# Nanobody edits against a CDGSH-type zinc finger protein

The nanobody covers a surface of strands, loops and a short helical stretch on a CDGSH-type zinc finger protein from Actinomycetes. This surface mixes nonpolar side chains with charged groups and exposed backbone.

Target sequence: MTDDSAPEANSQTKPTTIKTVDNGPLQIKGAAQLVDHDGNSYDTGKTIFLCRCGESRNKPFCDGSHAKVGFVAGQRAAAAEQAQDA

Starting nanobody: QVQLQESGGGLVQAGGSLRLSCAASRSIDNFLGVNWYRQPPGMQRELVATIFLYGRTEYADSVKGRFTISRDRARNTVYLQMNSLKPEDTGVYYCNAEVLYDDDPLPYKYWGQGTQVTVSS

Backbone model:
Amino acid sequence: MTDDSAPEANSQTKPTTIKTVDNGPLQIKGAAQLVDHDGNSYDTGKTIFLCRCGESRNKPFCDGSHAKVGFVAGQRAAAAEQAQDA
Amino acid sequence: QVQLQESGGGLVQAGGSLRLSCAASRSIDNFLGVNWYRQPPGMQRELVATIFLYGRTEYADSVKGRFTISRDRARNTVYLQMNSLKPEDTGVYYCNAEVLYDDDPLPYKYWGQGTQVTVSS
């Protein structure tokens, strides 16, 4: 059983997003491959929460430790930051 | 809202085995972790075992090698297999889930009602 060369499925997909949730994890939505140092893939779900605070017991994944340690991070990528640097 | 229902507790003789179940009212795929705690008679609740998101596990030293935490994602259920039970393992066993929702850094904690485990000598 061999497949003919079919047209690529051309459906618009939303870009993968990586959101810096205030005082919490990086939140990843969309197709992503998370790999370790050697390139081995982690088994991940639809939404991935990655540790940003450095305190997770389940690195690289969030385990809620950010709330326990009072992690604070509210920076924005707003144009004002870029303009100030200019 | 997440509801957790423990089952599988009971009376067992020392050296015996029990398997506890914690059934969730919704998918456990986005749970940061599910914990089993126990409360011995007259004592504080203590952490026994954890299964983290994507399957990594941790155990209290007192139960390592005897207890195994596992999950069945299709049934939204977490299990605690308890082997080589000792009278010291007697207590009420609670499951606890921590859930992070989209865009909200506050982890929400949910508790079951507990199931009694009694190990007779």
């Amino acid at each position: 059983m061999t497949d003919d060369s079919a047209p690529e499925a051309n459906s618009q997909t939303k870009p993968t997003t990586i959101k810096t949730v205030d005082n919490g994890p990086l939140q990843i939505k969309g197709a992503a491959q998370l790999v370790d140092h050697d390139g081995n893939s982690y088994d991940t779900g639809k939404t991935i929460f990655l540790c940003r605070c450095g305190e997770s017991r389940n690195k690289p994944f969030c385990d809620g430790s950010h709330a326990k340690v009072g992690f604070v991070a509210g920076q924005r990528a707003a144009a004002a930051e870029q303009a100030q640097d200019a | 809202q997440v509801q957790l229902q423990e089952s599988g507790g009971g009376l067992v003789q020392a050296g015996g085995s029990l398997r506890l179940s914690c059934a969730a009212s919704r998918s456990i795929d986005n749970f940061l972790g599910v914990n089993w705690y126990r409360q011995p008679p007259g004592m504080q609740r203590e952490l026994v075992a954890t299964i983290f998101l994507y399957g990594r596990t941790e155990y209290a030293d007192s139960v390592k090698g005897r207890f195994t935490i596992s999950r069945d994602r299709a049934r939204n259920t977490v299990y605690l297999q308890m082997n080589s039970l000792k009278p010291e393992d007697t207590g009420v066993y609670y499951c606890n889930a921590e859930v992070l929702y989209d865009d909200d850094p506050l982890p929400y904690k949910y508790w079951g009602q507990g199931t009694q485990v009694t190990v007779s000598s």

Numbering is sequential along each chain, not by an antibody scheme. The binder's CDR2 meets target D43–G45, R57, N58 and F61, while CDR1 rests on target C62 and D63. CDR3 spans target residues from K19 to K29, along with F49 and G64–A67.

All structures and effects on binding are computed, and none has been tested experimentally. Every edit is to the binder, and each variant is built from and compared with the current lead, initially the starting nanobody.

## 1. L32R/Y101M/D103E

L32R/Y101M/D103E is predicted to impair binding severely. In the lead, binder L32 rests against target C62 and D63, and binder D103 forms a salt bridge with target K19. Both become longer side chains that may fit poorly, but the variant cannot be placed reliably, so its contacts are unknown.

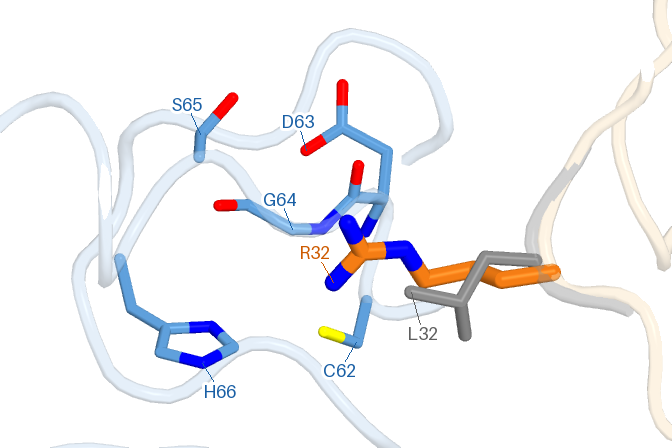
L32R near target C62–H66, with the variant laid onto the earlier design's pose (old side chain gray, new one orange, target residues blue). Dashes in these pictures mark polar contacts in a single prediction; some don't hold up in repeat predictions, and the text doesn't count them.

## 2. L32K/Y101L

With L32K/Y101L, predicted affinity falls sharply, and the binding position is again uncertain. A positive charge at binder position 32 might seem to suit target D63, but it may sit badly against target C62. Binder Y101, which only grazes target Q27 and F49, could also be responsible.

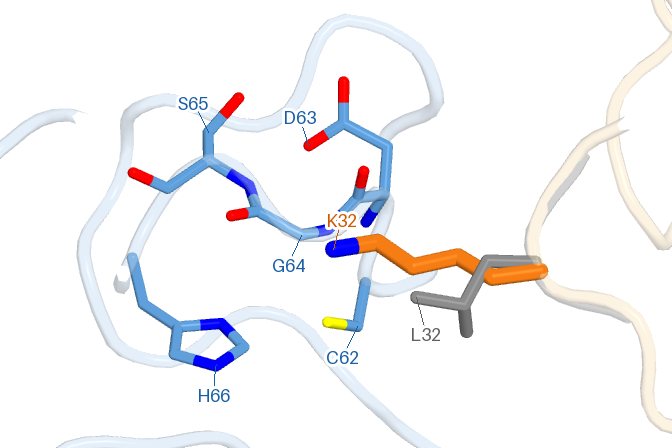
L32K near target C62–H66, with the variant overlaid on the earlier design's pose.

## 3. R56W/D104E

R56W/D104E is expected to reduce affinity greatly, and no dependable complex emerges. Binder R56 donates a hydrogen bond to the backbone of target R57, which a rigid indole may be unable to reproduce. Binder D104 only brushes target V21, though its edit cannot be excluded as a cause.

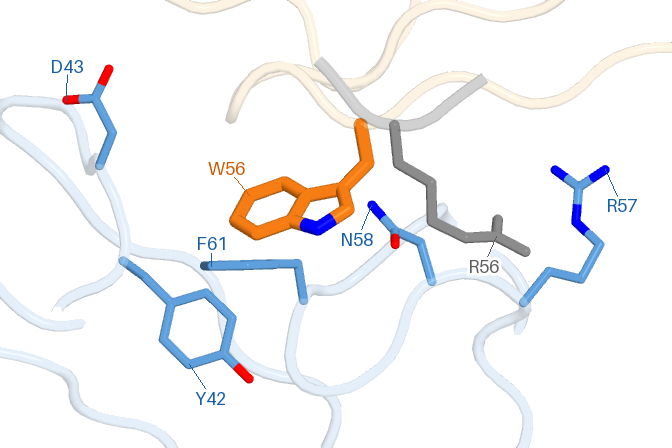
R56W with target Y42, D43, R57, N58 and F61.

## 4. E58S/Y101G/D103L

Predicted affinity drops steeply with E58S/Y101G/D103L. The edits remove the charges that pair binder E58 with target R57 and binder D103 with target K19, while glycine may loosen CDR3. Without a trustworthy model of the complex, these effects cannot be separated.

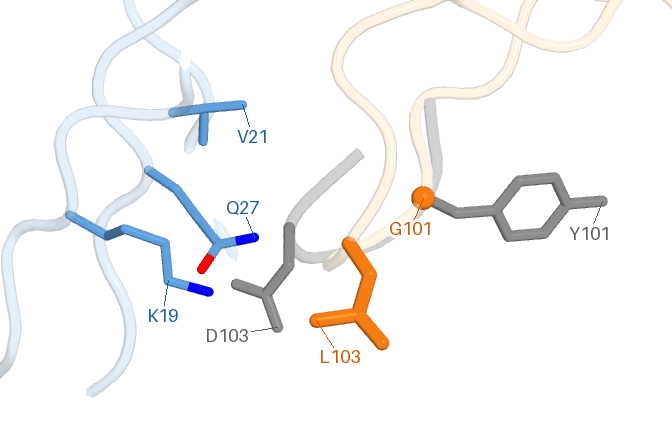
D103L and Y101G with target K19, V21 and Q27.

## 5. L53V/Y54S/L100F

L53V/Y54S/L100F is predicted to impair binding heavily, leaving the binder's placement unresolved. Serine gives up the ring that binder Y54 lays against target D43, T44 and F61. In CDR3, phenylalanine may be too bulky where binder L100 fits against target P25 and F49.

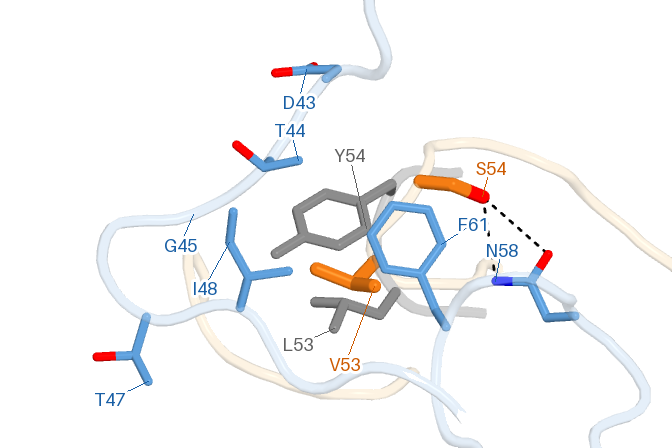
Y54S and L53V with target D43–G45, N58 and F61.

## 6. L100G/Y101F/D104F

For L100G/Y101F/D104F, a large fall in affinity is predicted, with no reliable binding arrangement. Glycine leaves no side chain to cover target P25 and F49. That lost nonpolar contact is a plausible cause, although the other edits may also reshape CDR3.

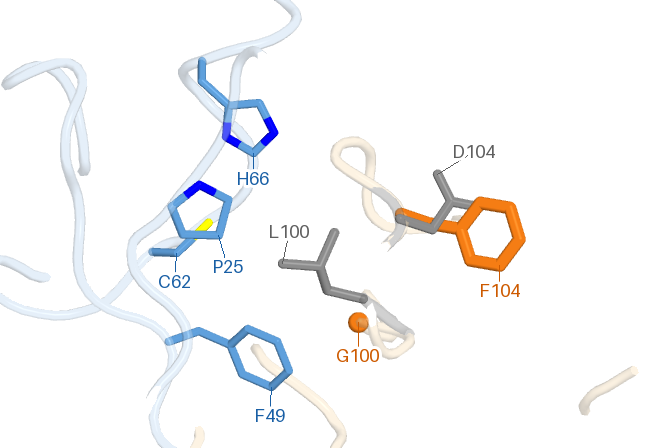
L100G and D104F with target P25, F49, C62 and H66.

## 7. L32Y/D102N/D103S

L32Y/D102N/D103S is expected to reduce affinity drastically. Binder D102 and D103 lose the charges that complement target K29 and K19, respectively, and a larger ring replaces the leucine beside target C62. The modeled complex is too uncertain to show which change matters.

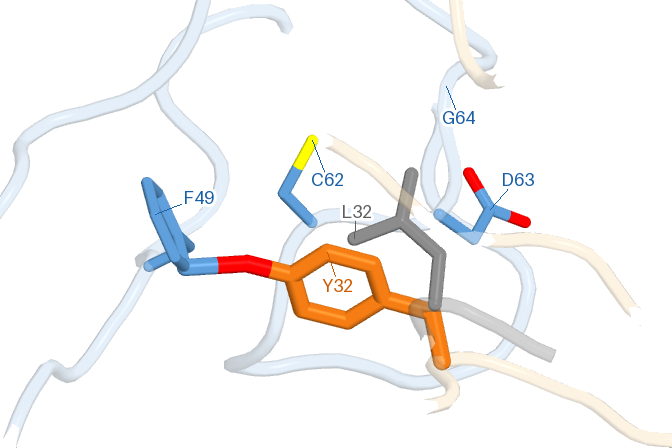
L32Y with target F49 and C62–G64.

## 8. Y101V/D103N

With Y101V/D103N, predicted affinity falls. Binder N103 trades the salt bridge to target K19 for a hydrogen bond and holds target Q27 only through the backbone. Binder V101 is as peripheral as the tyrosine was. Despite small gains elsewhere, binder D102 and P107 lose close contact with target K29 and A67, respectively, suggesting a shift in CDR3.

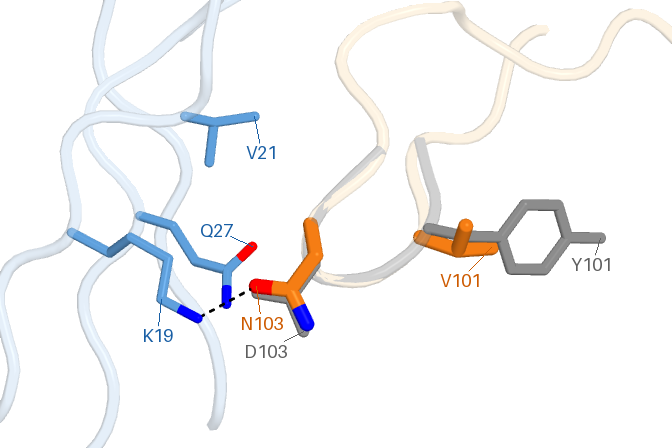
D103N and Y101V with target K19, V21 and Q27.

## 9. R56K/L100T/P105G

R56K/L100T/P105G is predicted to impair binding profoundly, and its position on the target is unsettled. In the lead, binder P105 lies against target V21 and D22, with a backbone hydrogen bond to target H66. Glycine removes its ring and rigidity, threonine offers target P25 and F49 less nonpolar surface, and lysine may miss the backbone of target R57.

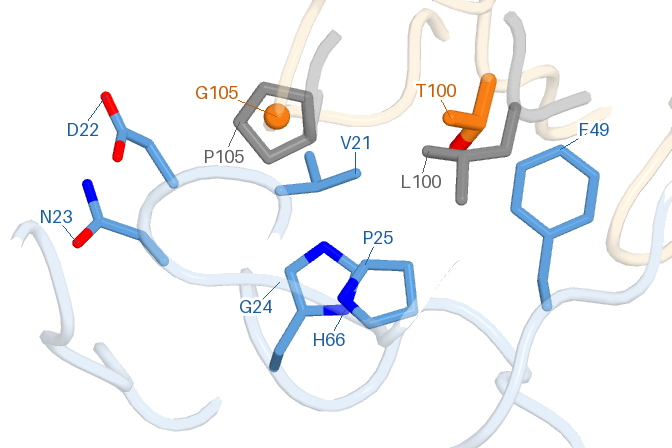
P105G and L100T with target V21–P25, F49 and H66.

## 10. L32W/L53A/L100N

L32W/L53A/L100N is expected to reduce affinity. Binder W32 extends the leucine's contacts to target G64 and H66, and binder A53 keeps the backbone hydrogen bond to target N58. However, polar N100 leaves target P25 and only skims F49, while binder Y54 loses its hydrogen bond to target G45. These losses apparently outweigh the broader coverage.

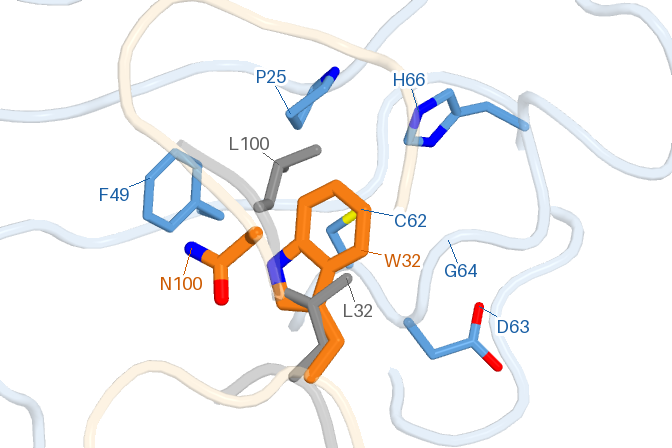
L32W and L100N with target P25, F49, C62–G64 and H66.

## 11. L53F/Y54H/D103N

Predicted affinity declines with L53F/Y54H/D103N. Binder F53 loses the backbone hydrogen bond to target N58, perhaps because its ring displaces the loop. Binder H54 bonds to the backbone of target D43 instead of G45, and binder N103 again lacks the salt bridge to target K19.

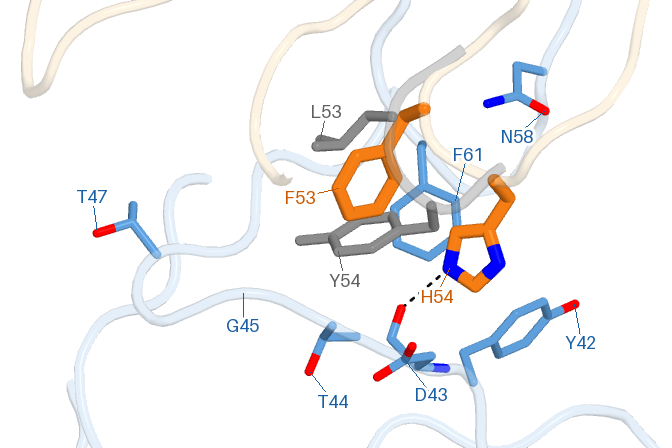
Y54H and L53F with target Y42–G45, N58 and F61.

## 12. Y54F/Y101R/D102G

Y54F/Y101R/D102G is predicted to impair binding strongly, with no credible complex to inspect. Binder position 54 loses its hydroxyl, and position 102 loses the charge that pairs with target K29. Adding arginine next door may further disfavor this lysine-bearing surface.

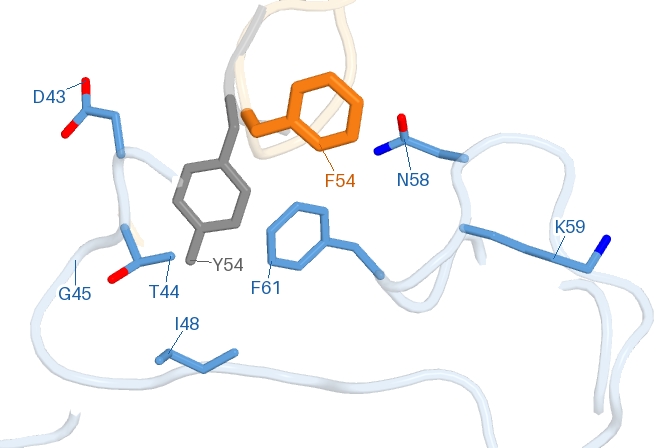
Y54F with target D43–G45, N58, K59 and F61.

## 13. E98V/D103G

E98V/D103G leaves predicted affinity essentially unchanged, and the lead is retained. Binder V98, like the glutamate, only grazes target D63. Binder G103 loses the salt bridge to target K19 but keeps the backbone hydrogen bond to Q27, which binder D102 now also bonds. The salt bridge thus appears dispensable here, so its loss alone may not explain the earlier declines.

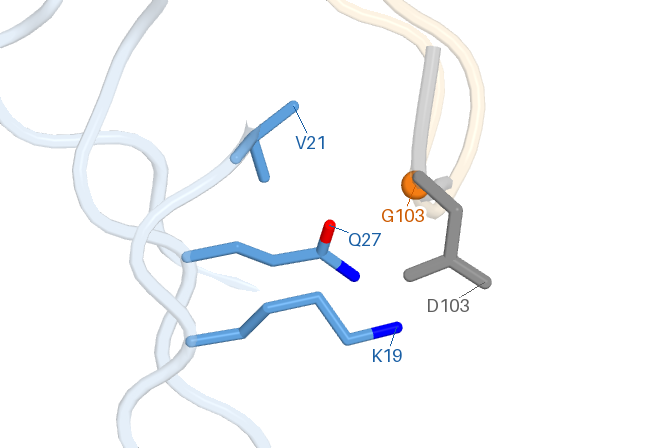
D103G with target K19, V21 and Q27.

## 14. Y54G/P107V

Y54G/P107V is predicted to improve binding and becomes the current lead. Binder G54 gives up nearly all the tyrosine's contacts, and V107 touches target G64 but no longer A67. Binder F52 also leaves target R57 and D63.

The gains lie elsewhere: binder L53 settles against target F61, binder R56 adds a hydrogen bond to target N58, and framework R71 forms a salt bridge with target D43. Removing the ring may let these neighbors approach, although neither edit is tested alone.

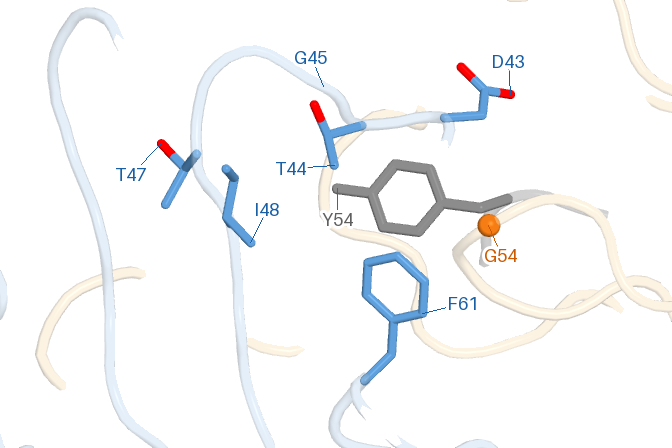
Y54G with target D43–G45, T47, I48 and F61.

## 15. D29Y/L100I/P105E

With D29Y/L100I/P105E, predicted affinity falls sharply. Binder Y29 still meets target G45, and I100 still covers target P25 and F49. Binder E105 keeps the backbone hydrogen bond to target H66 but moves from V21 and D22 toward N23 and H66. Replacing a rigid ring with a negative charge near acidic D22 is a plausible cause.

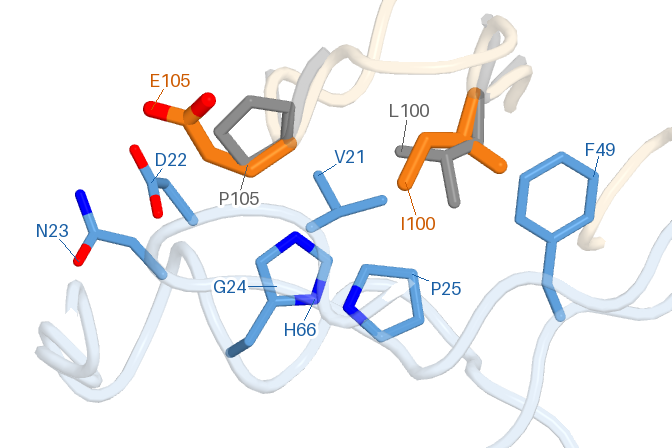
P105E and L100I with target V21–P25, F49 and H66.

## 16. L53T/G54A/V107P

L53T/G54A/V107P is expected to leave affinity about level, so the lead stands. Binder T53 preserves the contacts with target N58 and F61, A54 reaches F61, and P107 regains target A67. Since proline returns without an evident cost, the earlier gain may owe more to a small residue at position 54.

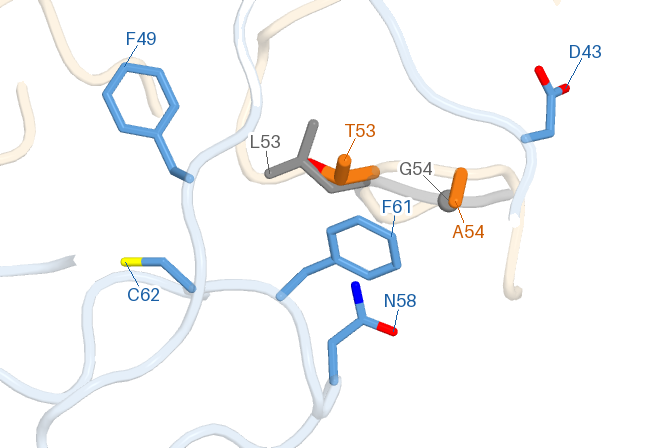
L53T and G54A with target D43, F49, N58, F61 and C62.

## 17. L32R/F52I/L53T

A steep loss of affinity is predicted for L32R/F52I/L53T, whose placement is unreliable. Threonine at binder position 53 is tolerated in the preceding variant. Suspicion therefore falls on arginine beside target C62, or on removing the ring of binder F52 from target N58.

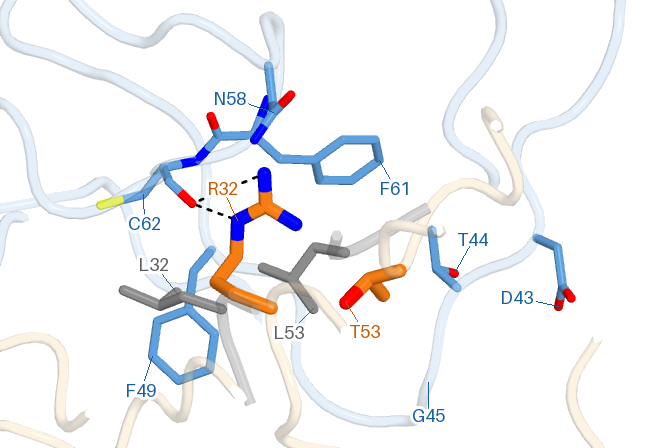
L32R and L53T with target D43–G45, F49, N58, F61 and C62.

## 18. N30Q/L53V/E98V

With N30Q/L53V/E98V, predicted affinity rises, and this variant becomes the current lead. Binder Q30 loses a faint contact with target F49, V53 keeps the contacts with target N58 and F61, and V98 remains marginal at target D63.

The edited residues' own contacts do not explain the gain. Instead, binder L32 now reaches target F49, and binder L100 adds target C62 and H66, although binder D102 slips away from target Q27. This suggests tighter seating of the two leucines.

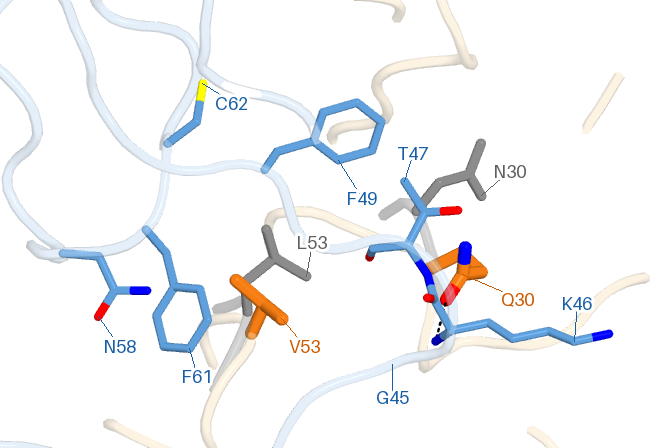
L53V and N30Q with target G45–T47, F49, N58, F61 and C62.

## 19. D102V/P105T

D102V/P105T is predicted to impair binding greatly, and the lead is kept. Binder V102 exchanges the salt bridge to target K29 for contact with V21 and F49. Binder T105 retains target D22 but loses V21 and the backbone hydrogen bond to H66. Binder L100 also leaves target C62 and H66, and binder D103 loses its salt bridge to K19, suggesting wider disruption of CDR3.

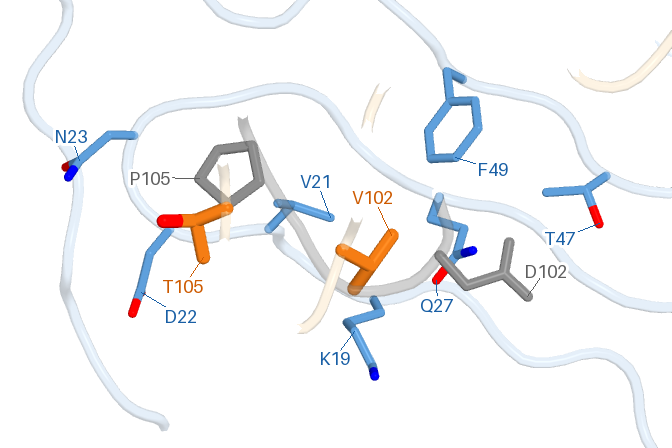
D102V and P105T with target K19, V21–N23, Q27, T47 and F49.

## What the predictions favor

The best design is variant 18, which carries N30Q/L53V/Y54G/E98V/P107V. Its predicted binding is far better than that of the starting nanobody, and its interface is modeled with confidence.

Final nanobody: QVQLQESGGGLVQAGGSLRLSCAASRSIDQFLGVNWYRQPPGMQRELVATIFVGGRTEYADSVKGRFTISRDRARNTVYLQMNSLKPEDTGVYYCNAVVLYDDDPLVYKYWGQGTQVTVSS

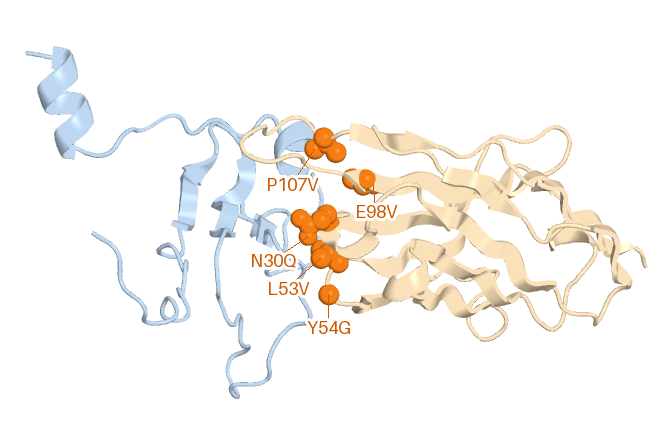
The final complex, with the target pale blue, the binder pale orange and side chains that differ from the start as orange spheres.

Because every variant combines edits, preferences at single positions are inferences. The predictions favor leucines at binder positions 32 and 100, together covering target P25, F49, C62, D63 and H66. They also favor binder P105 against target V21 and D22, and binder D102 paired with target K29. Every variant that changes one of these positions has lower predicted affinity. Binder D103 complements target K19 and Q27, though glycine is tolerated alongside E98V. Valine or proline at position 107 can cover target G64.

In CDR2, the predictions favor keeping F52 against target N58 and R56 hydrogen-bonded to target R57 and N58. Position 53 suits a modest side chain that touches target F61 and preserves the backbone bond to N58. Glycine or alanine at position 54 appears to leave room at target D43, which pairs with framework R71 and R73 in the final model.

The changes to avoid are charge or extra bulk at binder position 32, replacement of L100 or P105, and loss of the acid at 102. Y101 also merits caution: it makes little contact, yet every variant that replaces it is predicted to bind less well.